Target, a Streptomyces protein with an activator of Hsp90 ATPase homologue 1/2-like C-terminal domain: MPPVSHATSESRGAGRWLLRFEVHLPCADEALWPALTTPEGLRTWLGEADVLERRLGGDVTLRLRGGGPSVSGRVTAWDVERVAEYTVTGYGRIRFHLERVGTDSTVIRFLNERTGTDEERLDALAAWHHRFELLEAALQGDPAHRPHWTDARWAELRASYAAFSGA

Starting binder, a 67-residue minibinder: SEMRKELEKLKEKFERRLSLQIDIFKEYLEKEEKPDPEIVIKYLENFISNFERFKEEKIEILKKYSQ

In silico complex, binder last:
């Protein structure tokens, strides 16, 4: 079963949403950090980072999996091996907070604060869920056999989130 | 001892994180014509966070070997 099991969403009023995921990964925080914070790591699960100045206040430009245009913004939090946060147009505030659990496990407490319609909320929940499935696979799998984004899997997840009555 | 080995590994991890945070802060100050005071405060908070994490992890190791 997937390590992505605790996704919720919450209205913050005025078309704003807070999406939350809890992602359980079988690796230490220092091993996980490059997957979230380097162009090479991001490419395996999130998308292309055409610009990534790896520091608080740095510039960032991303092209995320699941479609959409290139988006730009700033690194709005950067605490080495604990917090990385990218705030970009369209996707909003994307925060990864790492909590070490024992020696060899880490939980990502993920937040995405964004604007959008209720339909766009569902789109985003499904997209982030699928991206985190890819992240888990990238950390554990044979690089030659990594799974890819599929619209079919995204659609399955979206239907699941749409059916979910209160998460 | 095993405790000593674990403490040395923790020290190396802490020193690496600290060195990276120093380099990142220097780069911000070099690249930004007018550094934002709110961002500088966040950099300082991150240094404190790194020392607090070091303390917490060290206490965990010491407690593990306290029997």

Two binder helices lie across a site that includes the target's R55–L56 loop, the stretch from T76 to V83, and nearby D29, E30 and R100. All structures and effects on binding are a model's predictions, not measurements. Each step mutates the baseline, meaning the best design so far. Mutations always refer to the binder.

Step 1 is R16H, in helix 1, where the arginine forms a salt bridge with target E81. Once it is introduced, the binder is predicted to bind much more weakly. H16 makes no stable contact, probably because histidine is too short and too rarely charged to pair with the glutamate.

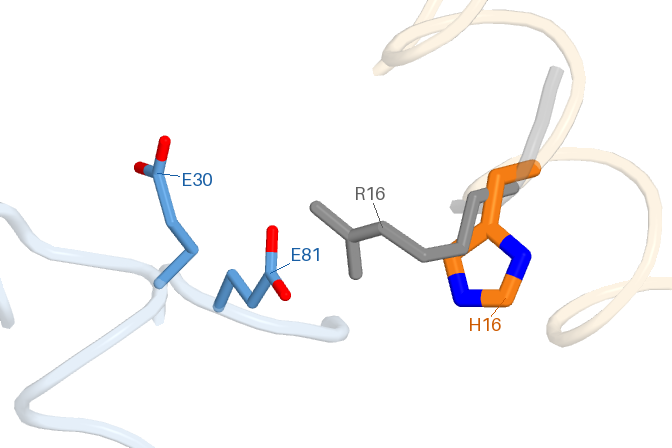
R16H near target E30 and E81, with the old side chain in gray, the new one in orange and target residues in blue. Here and below, any dashes link polar atoms that lie close in one sampled model; some don't hold up in repeat predictions, and the text doesn't count them.

Step 2 is K13Y/I24D/N46L. K13 sits near the target's like-charged R100, I24 rests against R55, and N46, in helix 2, touches D79 and hydrogen-bonds to the W78 backbone. The computed outcome is flat, and the baseline stays. Y13 makes no lasting contact, while D24 and L46 still touch R55 and D79. Binder R16 loses E81, but R17 gains bonds to target D79 and V80, which may compensate.

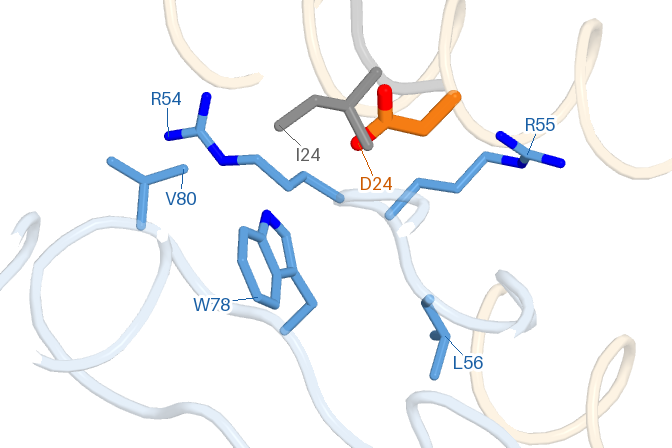
I24D with target R54, R55, L56, W78 and V80.

Step 3 is R16H/K42Y/E60N. R16 pairs with target E81, K42 lies against L56, and E60 pairs with R100. Set against the baseline, this variant is a weaker binder in the model. Y42 adds a hydrogen bond to the W78 backbone, but H16 and N60 lose their salt bridges, as does binder E27 with target R55. R16H may account for the decline, given step 1.

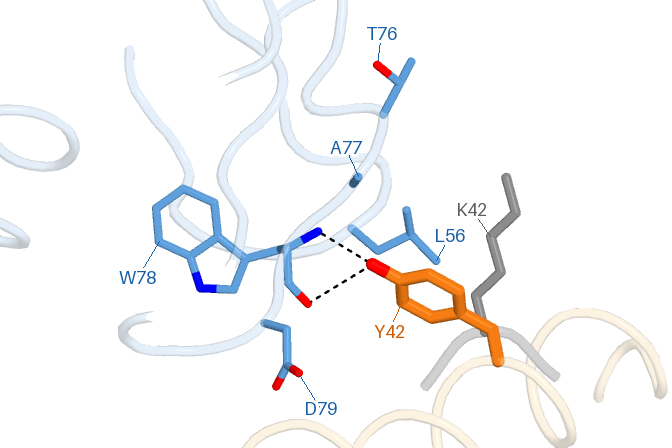
K42Y with target L56 and T76 to D79.

Step 4 is N46P, replacing the asparagine that contacts target D79 and the W78 backbone. Swapping in proline is expected to leave the binder stronger, and this becomes the baseline. P46 still touches D79 but gives up the hydrogen bond. The contacts do not explain the gain, which is unusual for a proline within a helix.

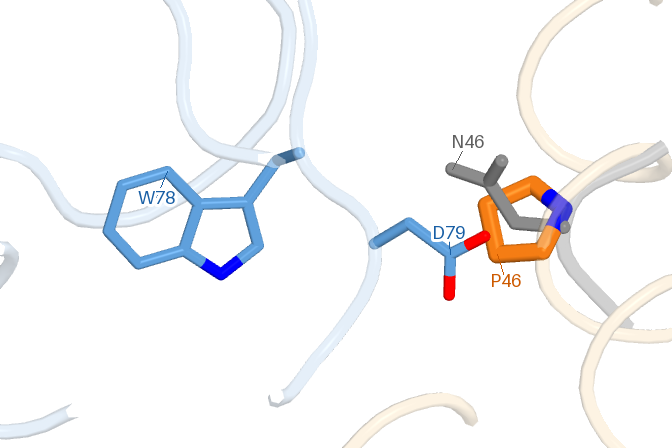
N46P with target W78 and D79.

Step 5 is P46F, at the proline resting on target D79. With this mutation, the target is predicted to find the binder a far looser partner. The ring reaches L56, A77, W78 and D79, but binder S49 and R53 lose hydrogen bonds to target D79 and V80. In these surroundings, its bulk may displace neighboring polar contacts.

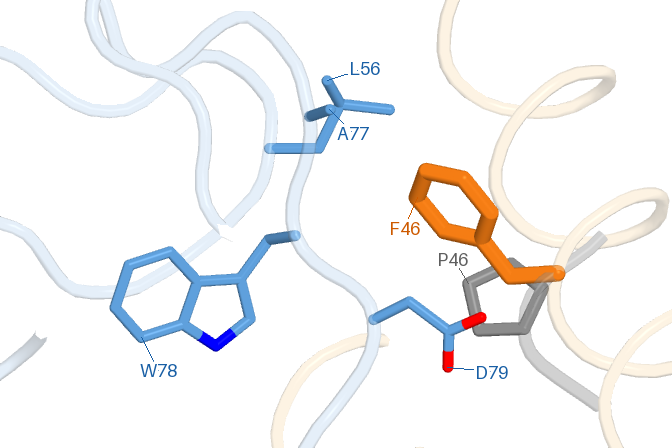
P46F with target L56, A77, W78 and D79.

Step 6 is E32K, in the loop between the helices, where the glutamate only grazes target R55. Once the charge is reversed, modelled binding becomes much weaker. K32 has no stable partner, and the salt bridges from binder E27 to target R55 and from R17 to E30 disappear. A positive charge plausibly suits this arginine-bearing edge of the site poorly.

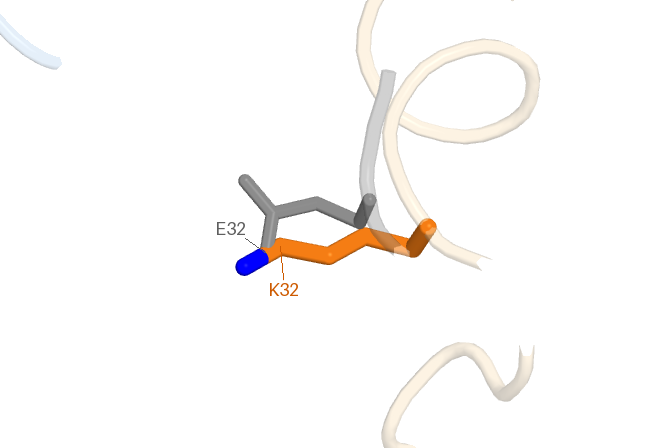
E32K, with the old binder laid onto the new pose and no target residue close enough to draw.

Step 7 is K13S/E27D/Y28D. K13 is near target R100, E27 pairs with R55, and Y28 brushes R55 and L56. The computed outcome is strongly negative, and the model cannot place the binder reliably. Shortening the acid and removing the ring could both weaken the hold on the target loop, but the mutations cannot be judged separately.

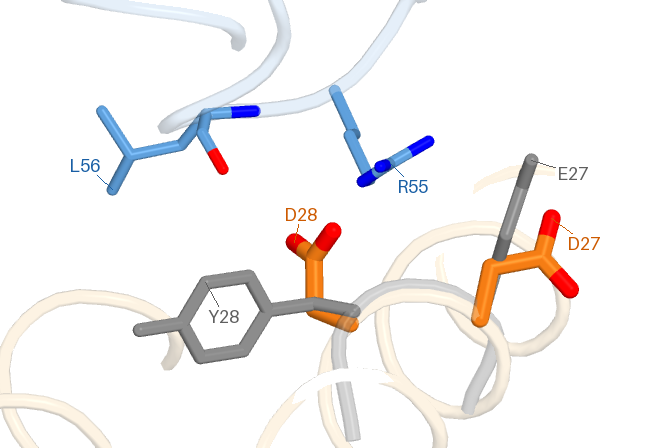
E27D and Y28D near target R55 and L56, with the variant laid onto the earlier design's pose.

Step 8 is Q21N/K42E/P46F. Q21 makes only glancing contact with target W78, D79 and V80, as K42 does with L56, and P46 rests on D79. Against the baseline, the variant is a stronger predicted binder and replaces it. The pose shifts: N21 hydrogen-bonds to D79 and the V80 backbone, E42 forms a salt bridge with R95, and F46 lies against A77, D79 and V83. Binder I24 moves onto target W78, and Y28 onto L56 and G57. Since P46F alone was unfavorable, the ring seems to need the new pose or one or both accompanying mutations.

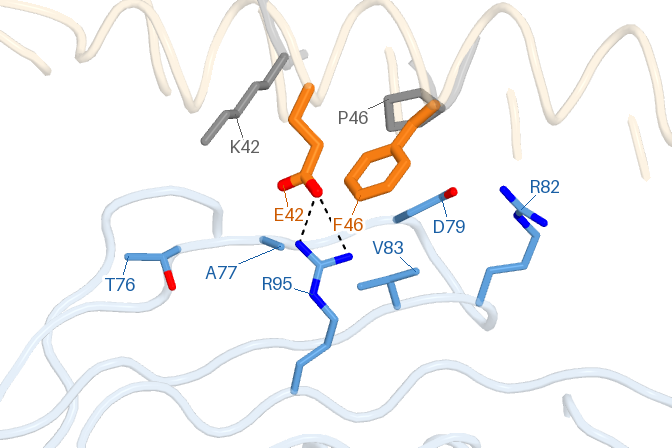
P46F and K42E with target T76, A77, D79, R82, V83 and R95, the old binder laid onto the new pose.

Step 9 is Y28F/I39S/E42D. Y28 covers target L56 and G57, I39 contacts L56 and T76, and E42 pairs with R95. Swapping in all three is expected to leave the binder far weaker. F28 scarcely reaches L56, S39 and D42 have no stable contacts, and binder E32 loses a salt bridge with target R74. Each replacement is smaller, so lost reach is a plausible shared cause.

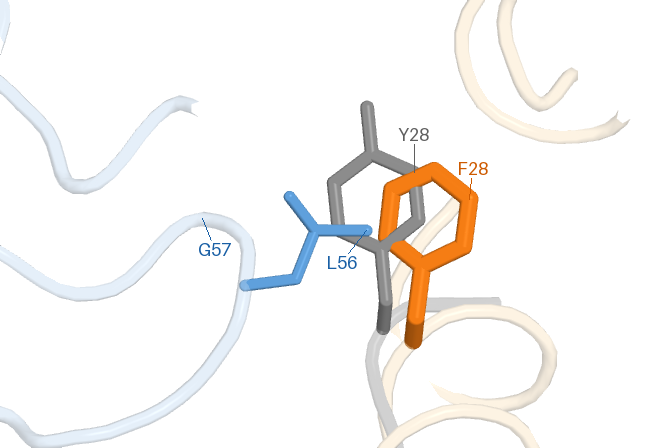
Y28F with target L56 and G57.

Step 10 is F14M, at a helix 1 position with no stable target contact. In the model, the target finds this binder an essentially unchanged partner, and the baseline stays. M14 also stays clear of the target, consistent with one hydrophobic residue replacing another outside the interface.

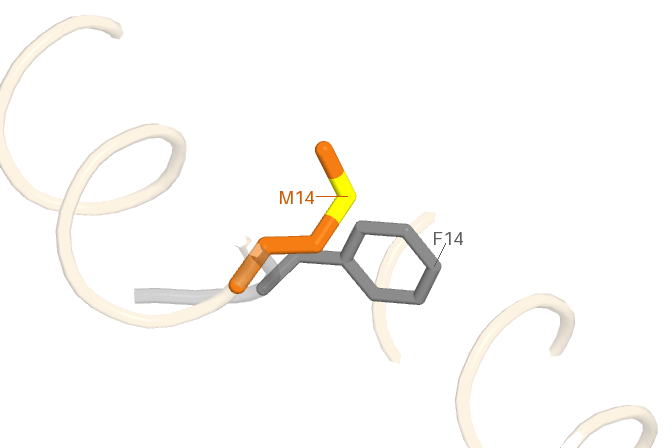
F14M, with no target residue close enough to draw.

Step 11 is I39L, where isoleucine touches target L56 and T76. Once it is introduced, predicted binding is neither tighter nor weaker, and I39 is retained. Leucine keeps only the T76 contact, which apparently suffices for a side chain of the same size and character.

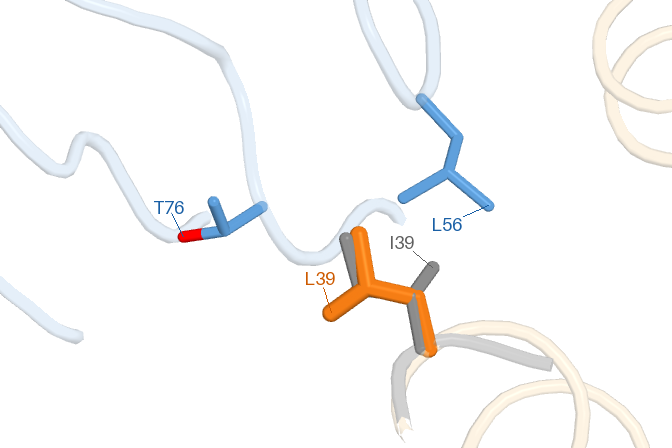
I39L with target L56 and T76.

Step 12 is Y43K, in helix 2, where tyrosine lies against target L56 and hydrogen-bonds to the W78 backbone. The computed outcome is positive for binding, making this the baseline. K43 keeps both interactions and adds a salt bridge with D79. Its hydrocarbon stem probably stands in for the ring, while its amine serves both the backbone carbonyl and the acid.

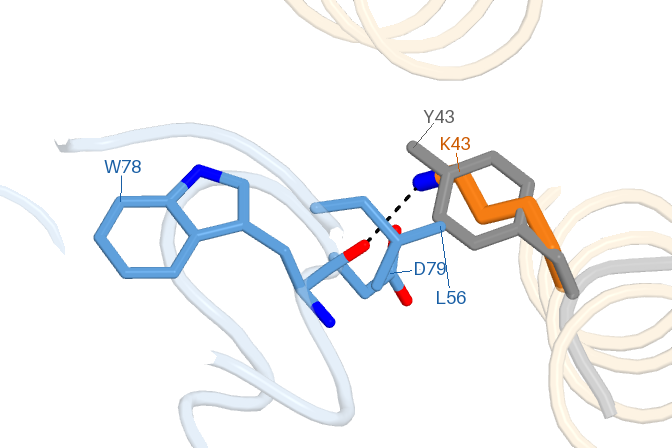
Y43K with target L56, W78 and D79.

Step 13 is K43I, replacing the lysine that engages target L56, W78 and D79. Relative to the baseline, the variant is a much weaker binder in the prediction, and no reliable bound arrangement emerges. Unlike tyrosine and lysine, isoleucine is short and has no polar tip, suggesting that this position needs both reach and a hydrogen-bond donor.

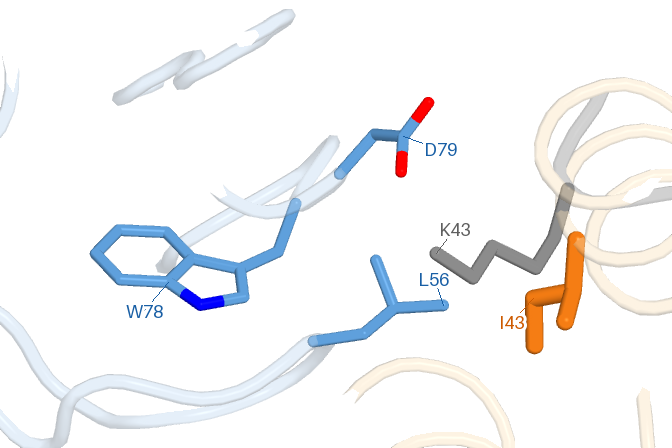
K43I with target L56, W78 and D79.

Step 14 is I24V, at the isoleucine resting on target W78. Swapping in valine is expected to leave the binder about equally good, so the baseline stands. V24 touches both W78 and L56, and the missing carbon seems dispensable.

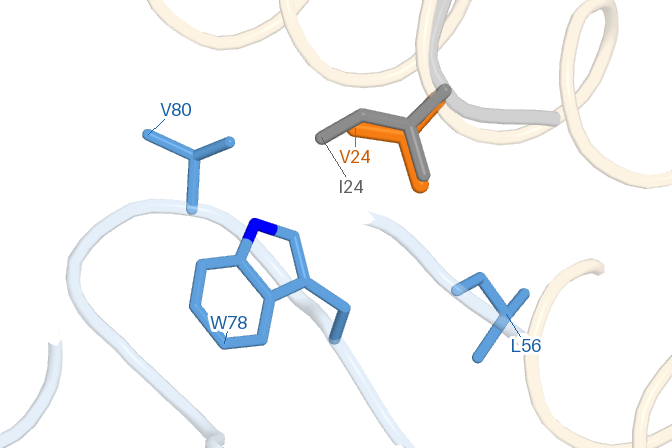
I24V with target L56, W78 and V80.

Step 15 is N21M, where asparagine hydrogen-bonds to target D79 and the V80 backbone. With methionine there, the target is predicted to find the binder a far looser partner. M21 merely touches D79, and binder N50 also loses its hydrogen bonds to target D79 and R82. The short amide appears to support a polar network that methionine cannot join.

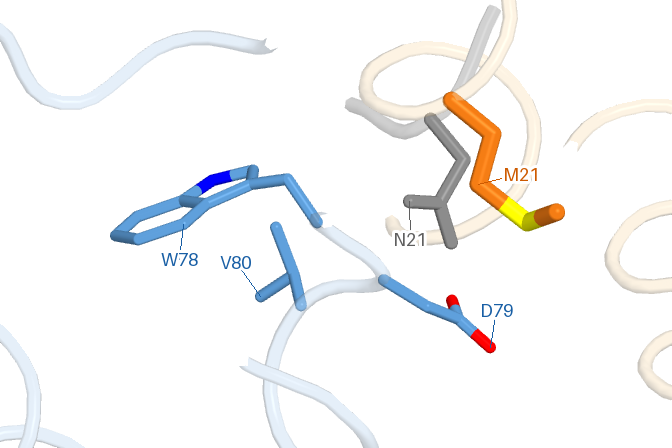
N21M with target W78, D79 and V80.

Step 16 is R17I/K31N/E42G. R17 forms salt bridges with target D29, E30 and E81, K31 sits near like-charged R55, and E42 pairs with R95. Once these are introduced, modelled binding is much weaker and the binder's placement becomes uncertain. Removing charge pairs from both helices is a likely cause, and glycine may also destabilize helix 2, though no single mutation is isolated.

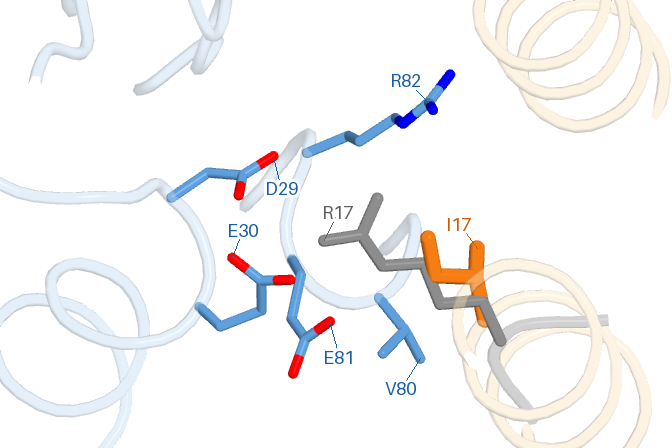
R17I near target D29, E30, V80, E81 and R82, with the variant laid onto the earlier design's pose.

Step 17 is L20E, where leucine lies against target V80. Computed against the baseline, the outcome is flat, and L20 is kept. E20 still touches V80, presumably through its methylene groups, so this contact does not seem to require a fully hydrophobic residue.

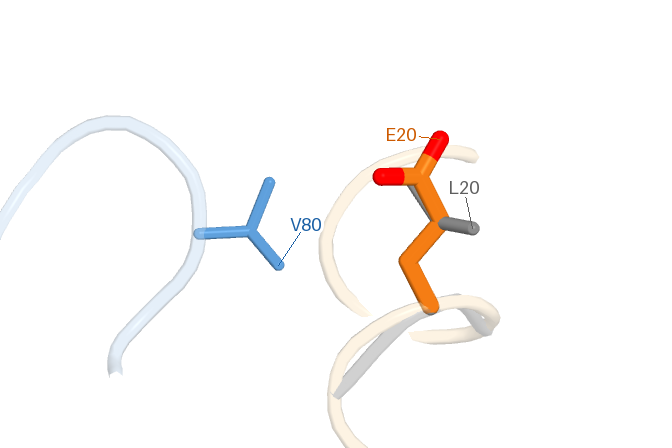
L20E with target V80.

The best design is the one from step 12, carrying Q21N/K42E/Y43K/N46F relative to the start. It is predicted to bind far better than the starting binder, with a confidently modelled interface.

Its sequence is: SEMRKELEKLKEKFERRLSLNIDIFKEYLEKEEKPDPEIVIEKLEFFISNFERFKEEKIEILKKYSQ

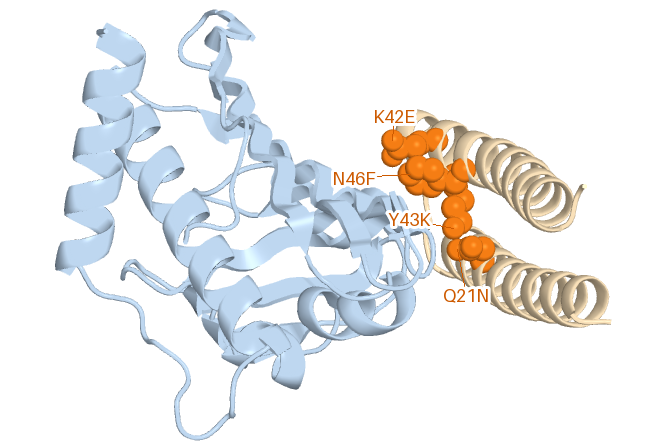
The whole final complex, with the target in pale blue, the binder in pale orange and side chains that differ from the start as orange spheres.

The predictions favor a binder that surrounds target W78, D79 and V80 with hydrogen-bond donors: a short amide at binder position 21 and a long lysine at 43, supported by N50. Around this center they favor complementary charges, with binder R16 and R17 facing the acidic D29, E30 and E81 patch, and E32 and E42 facing target R74 and R95. Binder Y28 and I39 cover the region around target L56, and F46 fits against A77 and V83, although that ring is favored only alongside Q21N/K42E. Support for R17, Y28 and E42 comes from contacts and combined mutations alone. Positions 14, 20, 24 and 39 tolerate M, E, V and L, respectively. The predictions disfavor the nonpolar replacements tried at 21 and 43, histidine at 16, lysine at 32, and shortening several contacting side chains at once.